Biochemist: What is the starting design, and how does it sit on its target?

The target is a DUF559 domain-containing protein from a Chlorobiota bacterium: MIKSIKYSIHGIELKQRTIHLPLPSKEQKLRARGLRNNGVLSEVIFWRHVKSGAFHGIDFHRQQCIGPFIVDFYIRSFGVVIELDGAGHIGKYEYDKRRDEFLRSMNLHVIHIPSNVVVTAPESALQYVESELIEKYGIRT

The design is a 75-residue minibinder: NELEEMIKKLKKIVKILKEGLEELKELISIAEKAGADEEIIKILIKAEQYVLIAYFYAKLALHKVKRELEKRKKQ

Backbone model:
Amino acid sequence: MIKSIKYSIHGIELKQRTIHLPLPSKEQKLRARGLRNNGVLSEVIFWRHVKSGAFHGIDFHRQQCIGPFIVDFYIRSFGVVIELDGAGHIGKYEYDKRRDEFLRSMNLHVIHIPSNVVVTAPESALQYVESELIEKYGIRT
Amino acid sequence: NELEEMIKKLKKIVKILKEGLEELKELISIAEKAGADEEIIKILIKAEQYVLIAYFYAKLALHKVKRELEKRKKQ
């Protein structure tokens, strides 16, 4: 029997939830691997702060496939997507709109962080994620 | 008290910034569909980026003030 892992942030226990994700196609898996190997600066900085349980013991996955989309980061324990919004926007805006609509339809919580904030003030980006998780999943006394 | 007044004002600011962000996103989509000049689209994208940053910090401030109020109620 596997014991449940409990997560807390600043002494506040978080209520986990499970969202079942569609299986990715072979093409999506290959595309996601390429994105992980060629990450932009903000993604590299954010990953360094959250990899290997560095963010309150919570497990993050990079370039997670969700349906027809690949998201920057995914927290499986809460069904939370993190998108670092930034560079190269021509044509990307319609893609991002469709992705957000799809993710919301799957009952996923999407956190948008400006990539500039991640690069210039990573602590603010992490504090924002903390606050969002506490607000949505914090168990109140 | 002052923290509750701050929360009330921050909620209004967050709402205004979110609405402005959504209008800018829609405007950019319209401009792309209309085949607008790339320079216009790039200017609109830059405006959207700055509004996104303002929205981010307004929400972060709101979270921190809410947490401070909760701490004071527990003390």

Structural biologist: All structures and binding changes here are computed, not measured. Residues we mention up to 75 are the binder's, and higher numbers are the target's.

Binder helix 2 supplies most of the interface. F56 nestles among I113, P114, V117, S124 and Y128, flanked by L52, I53, Y57 and L60. Farther along, K59, H63, K64 and K66 make polar contacts with the target helix bearing Q127, Y128, E132 and E135. On helix 1, K25 and S29 rest against Y93, and E32 hydrogen-bonds to the backbone of G91.

Biochemist: Call the best design at each point the parent sequence. Is binding better after the first trial, E32Q/L60H?

Structural biologist: No, it's predicted to be far worse. The parent has E32 bonded to G91 and L60 against S124, Q127 and Y128. The variant can't be placed reliably, so there are no new contacts to explain why.

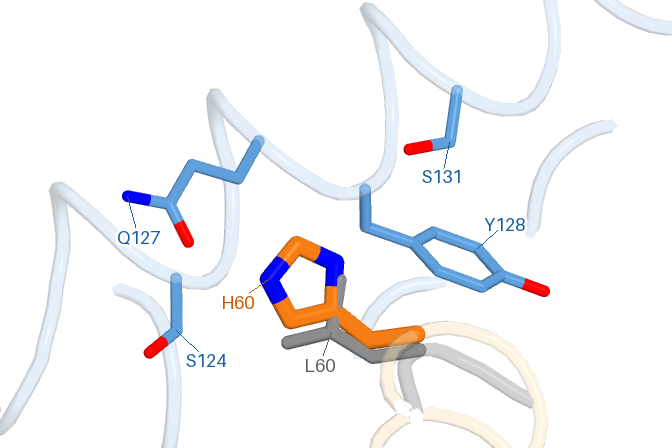
L60H overlaid on the parent's pose near target S124, Q127 and Y128, with the old side chain gray, the new one orange and target residues blue. In every panel, a dashed line is a polar contact in that particular model; the description keeps to bonds found in a majority of the models.

Biochemist: I need a binder at least as good as the parent sequence. Does K25F/Q49V clear that bar?

Structural biologist: No, its predicted binding falls short. F25 lies against Y93 as the lysine does, and V49 reaches A87 where glutamine has no steady partner. However, I53 loses P114, which may outweigh that gain.

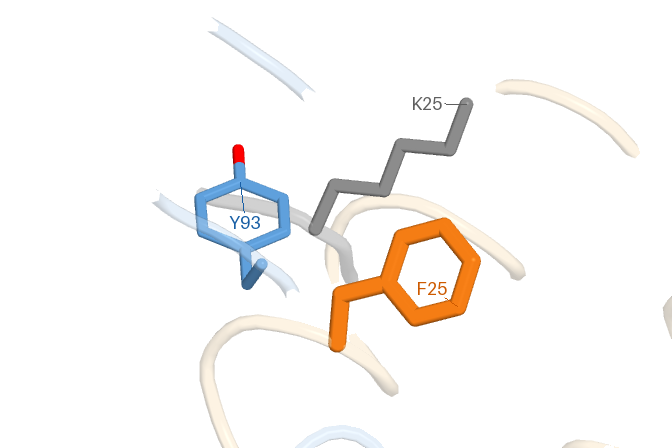
K25F beside target Y93.

Biochemist: Should Y57N/H63T go into affinity maturation?

Structural biologist: No, it's expected to undermine binding severely, and no trustworthy pose emerges. In the parent, Y57 covers V117, while H63 hydrogen-bonds to E132 and E135. The shorter replacements may not reach those partners, though either could be responsible.

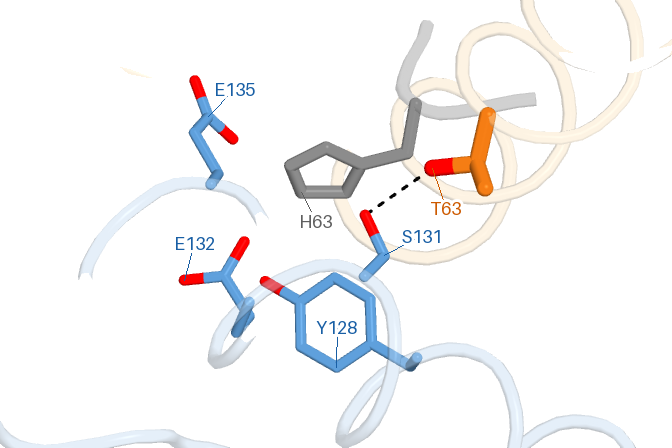
H63T with target Y128, S131, E132 and E135.

Biochemist: Does L60T/K66H improve binding?

Structural biologist: No, modelled binding is much weaker. Threonine only grazes Y128, where leucine spans S124, Q127 and Y128, and H66 gives up the lysine's salt bridge to E135. I53, F56 and K59 also lose contacts, suggesting that helix 2 sits less snugly, although I45 gains Y93.

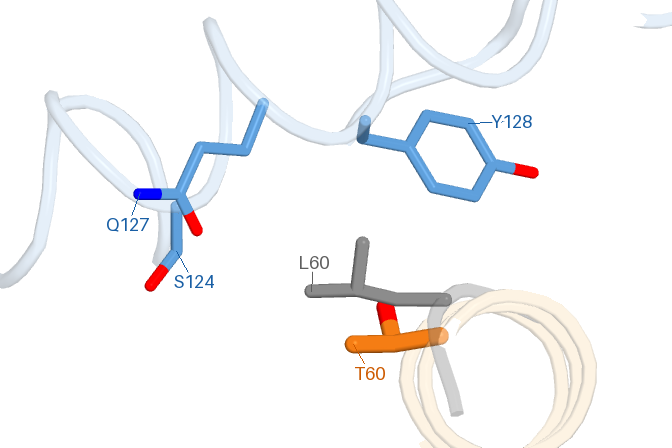
L60T facing target S124, Q127 and Y128.

Biochemist: Does K25M/F56W at least match the parent sequence?

Structural biologist: No, the prediction puts it far below. M25 stays on Y93. W56 keeps the phenylalanine's partners, adds A125 and hydrogen-bonds to the H112 backbone, while L60 loses S124. The larger ring might disturb the neighbouring fit, but the contacts don't explain so large a drop.

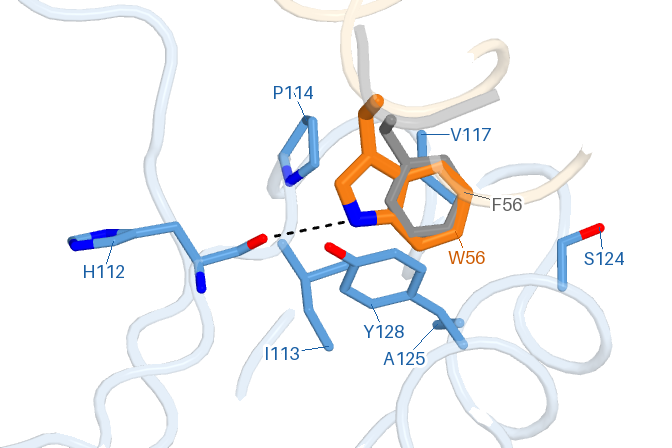
F56W among target H112, P114, V117, A125 and Y128.

Biochemist: Is L52I/K59F one to take into maturation?

Structural biologist: No, computed binding suffers badly, with no dependable pose. In the parent, L52 touches P114, and K59 hydrogen-bonds to Y128 and pairs with E132. Phenylalanine can make neither polar interaction, a plausible cost, though L52I may contribute.

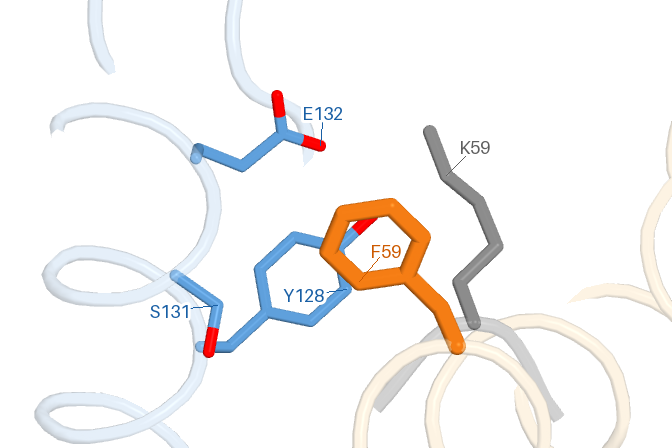
K59F near target Y128, S131 and E132.

Biochemist: Is binding better after L60I/K66R, or not?

Structural biologist: It's predicted to be much worse. I60 keeps S124 and Y128 but loses Q127, and R66 doesn't hold the salt bridge to E135. K59 picks up E135 and drops its hydrogen bond to Y128. Preserving hydrophobicity and charge apparently isn't enough when side-chain shapes change.

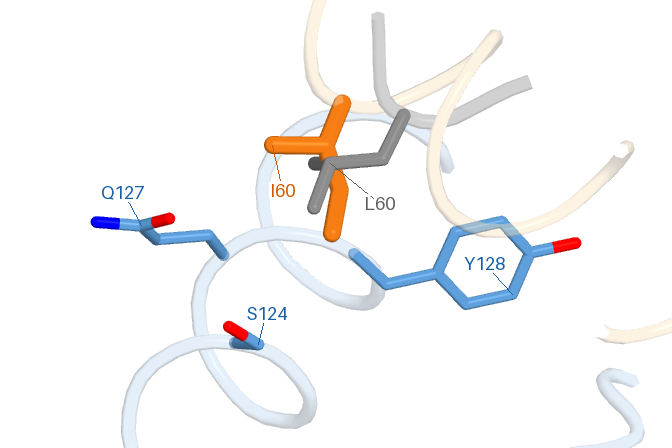
L60I beside target S124, Q127 and Y128.

Biochemist: Is K25V/H63Q as good as the parent sequence?

Structural biologist: No, its modelled affinity is lower. V25 still meets Y93, and Q63 retains the hydrogen bonds to E132 and E135. The histidine's packing against Y128 and E135 disappears, so the ring may matter, though the valine could share the blame.

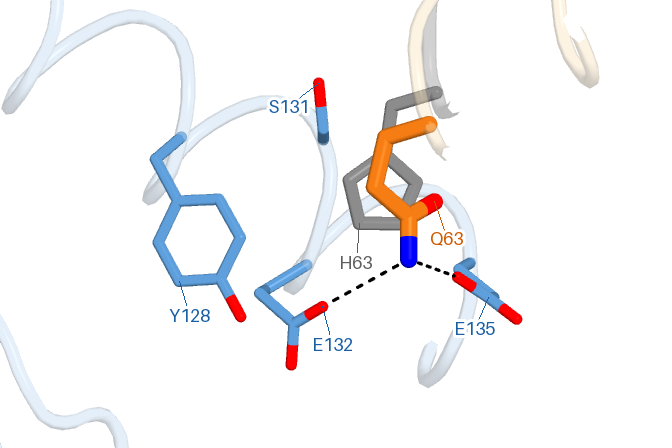
H63Q among target Y128, S131, E132 and E135.

Biochemist: Does F56K/K59R belong in the maturation round?

Structural biologist: No, it's expected to damage binding greatly, and its placement is uncertain. Lysine would put a charge into the largely nonpolar site that F56 fills, which is probably costly. Whether R59 could keep the bonds to Y128 and E132 is unknown.

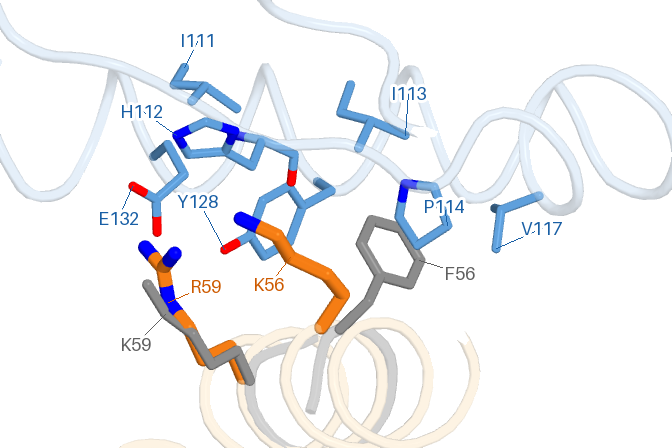
F56K/K59R overlaid on the parent's pose near target I113, P114, V117, Y128 and E132.

Biochemist: Does binding improve with L52N/L60H?

Structural biologist: Yes, predicted binding is better, and this becomes the parent sequence. Where L52 simply leans on P114, N52 hydrogen-bonds to D85. H60 lies against Q127 and Y128, as leucine does, and K33 gains a salt bridge to E94. An amide donor beside an acid is an appealing explanation, but neither edit is tested alone.

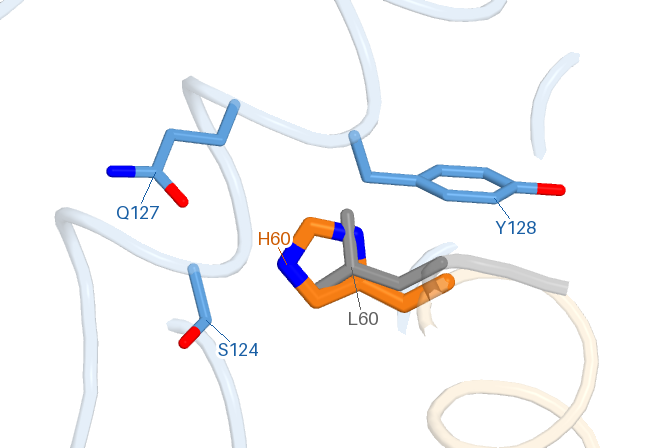
L60H with target S124, Q127 and Y128.

Biochemist: Does E26Q/H63A hold up against this new parent?

Structural biologist: No, it's computed to bind less well. Q26 makes fuller contact with Y93 than glutamate does, but A63 merely brushes S131 and cannot hydrogen-bond to E132 or E135. K59 also loses its bond to Y128. Those losses probably dominate.

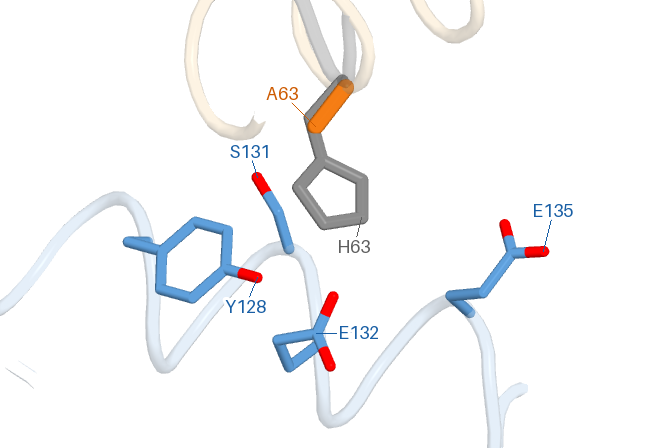
H63A facing target Y128, S131, E132 and E135.

Biochemist: Should E26Q/S29N go forward for maturation?

Structural biologist: It's optional, since predicted binding is about the same, and the parent stays. Q26 turns a glancing contact with Y93 into packing and a hydrogen bond, while N29 touches Y93 as serine does. The new bond may only replace one with water.

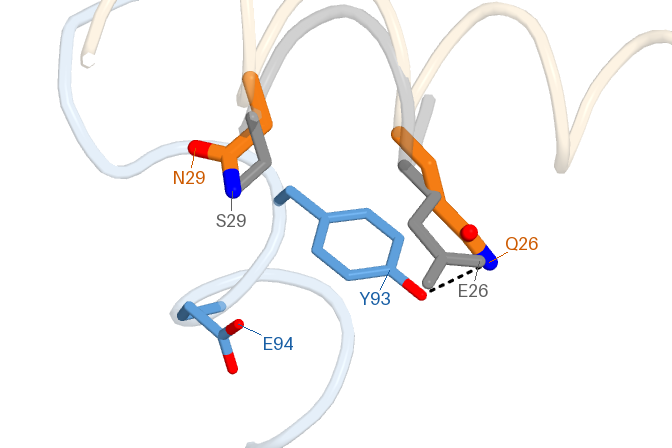
E26Q/S29N near target Y93 and E94.

Biochemist: Is binding stronger after S29F/F56E?

Structural biologist: No, it's modelled as far weaker, without a credible pose. Glutamate removes the ring between P114, V117 and Y128, and its charge is presumably hard to bury there. Replacing little S29 with phenylalanine beside Y93 could also hurt.

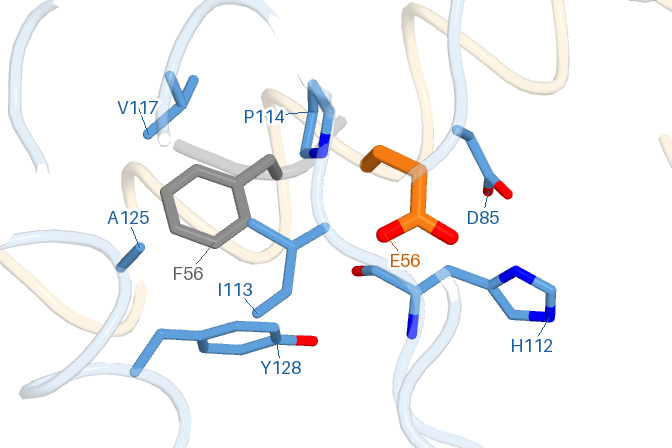
F56E among target I113, P114, V117 and Y128.

Biochemist: Does K25R/Y57F meet the standard of the parent sequence?

Structural biologist: Yes, and surpasses it in predicted binding, so both edits join the parent sequence. The partners are unchanged, with R25 on Y93 and F57 on V117. Arginine's flat, charged end may suit the aromatic ring, and shedding a hydroxyl may suit the valine, but the contacts don't settle which helps.

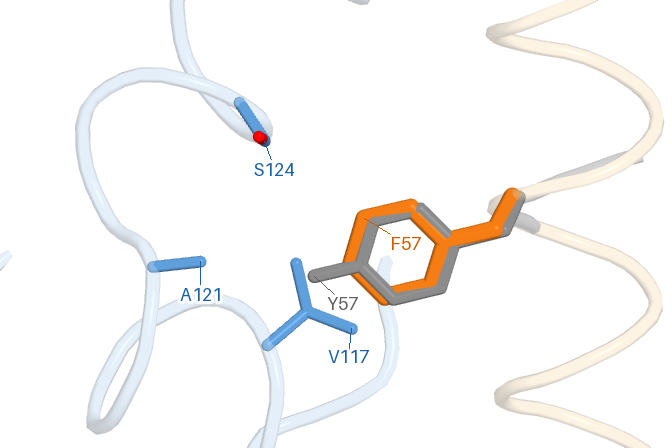
Y57F near target V117, A121 and S124.

Biochemist: Would you include I28V/E32Q in maturation?

Structural biologist: It's optional. Computed binding hardly changes, and the parent is kept. V28 loses the isoleucine's contact with Y93, and Q32 stays against I90 without the bond to G91. Those contacts seem dispensable, although F57 reaching S124 may compensate. Q32 and H60 coexist here, so their poor showing in the first trial apparently depends on the surrounding sequence.

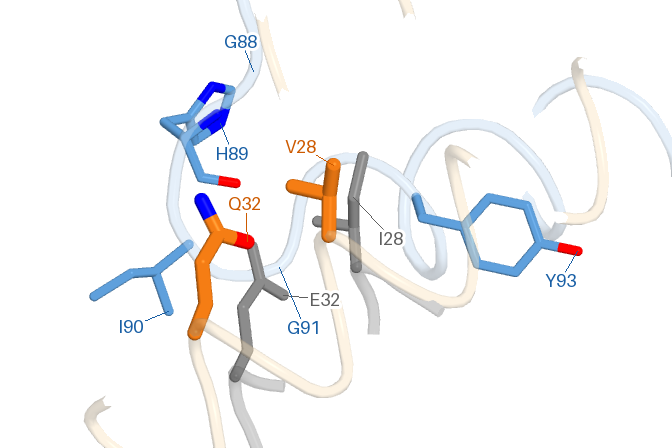
I28V/E32Q with target I90, G91 and Y93.

Biochemist: Is binding any better with S29N/K73Q?

Structural biologist: No, it's essentially unchanged in the prediction, so neither edit is kept. Serine and asparagine both only skim Y93 and E94, and position 73 has no lasting target contact either way.

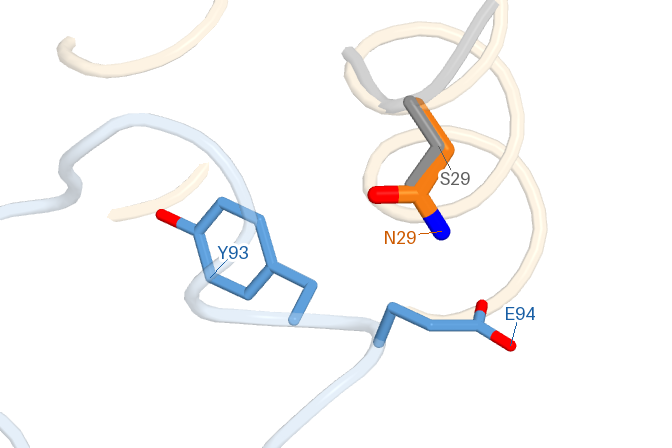
S29N beside target Y93 and E94.

Biochemist: Is K59I/K64S at least the parent's equal?

Structural biologist: No, its expected binding falls far short. I59 still touches Y128 but cannot hydrogen-bond to it, and S64 loses the lysine's bond to Q127. H60 also slips off Y128. Long polar side chains seem useful here, though the edits can't be separated.

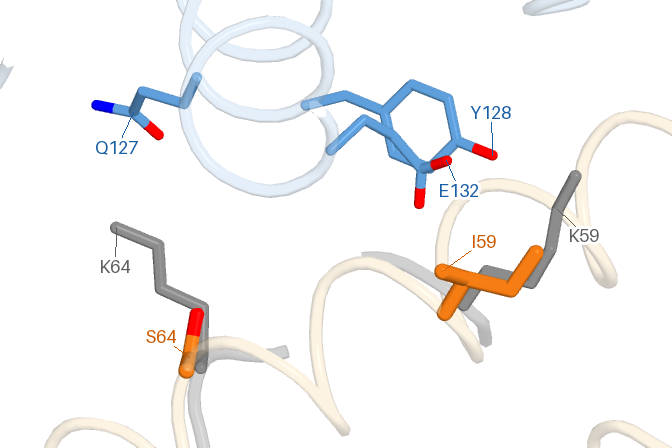
K59I/K64S facing target Q127, Y128 and E132.

Biochemist: Which design comes out best overall?

Structural biologist: The one carrying K25R/L52N/Y57F/L60H, which has a confidently modelled interface and is predicted to bind far better than the start.

Its sequence is: NELEEMIKKLKKIVKILKEGLEELRELISIAEKAGADEEIIKILIKAEQYVNIAYFFAKHALHKVKRELEKRKKQ

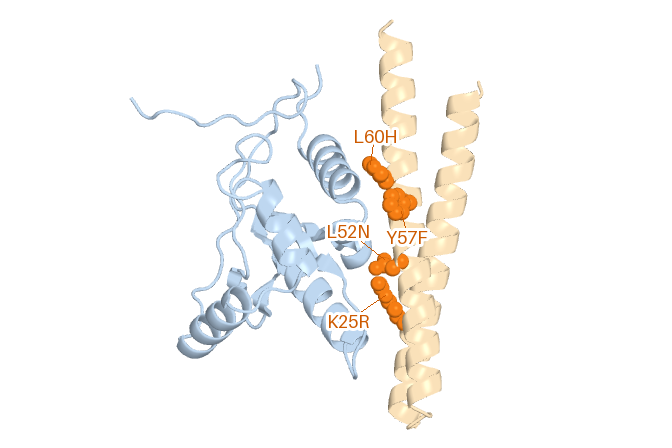
The final complex, with the target pale blue, the binder pale orange and the K25R/L52N/Y57F/L60H side chains as orange spheres.

Biochemist: So what does this target want from a binder?

Structural biologist: The edits come in pairs, so preferences at single positions are inferences. The predictions favor an interface carried by helix 2, with phenylalanine at 56 against I113, P114, V117 and Y128, supported by nonpolar I53 and F57. Beside that core they favor N52, which offers D85 a hydrogen bond, together with H60. Along the target helix they favor histidine at 63, which both packs and hydrogen-bonds, and lysines at 59, 64 and 66 for Y128, Q127 and E135.

On helix 1 they favor a long, positive side chain at 25 against Y93, while 26, 28, 29 and 32 can accept modest changes. They argue against a charge or a larger ring at 56, beta-branched residues at 60, and replacing K59 or H63, even with something chemically similar.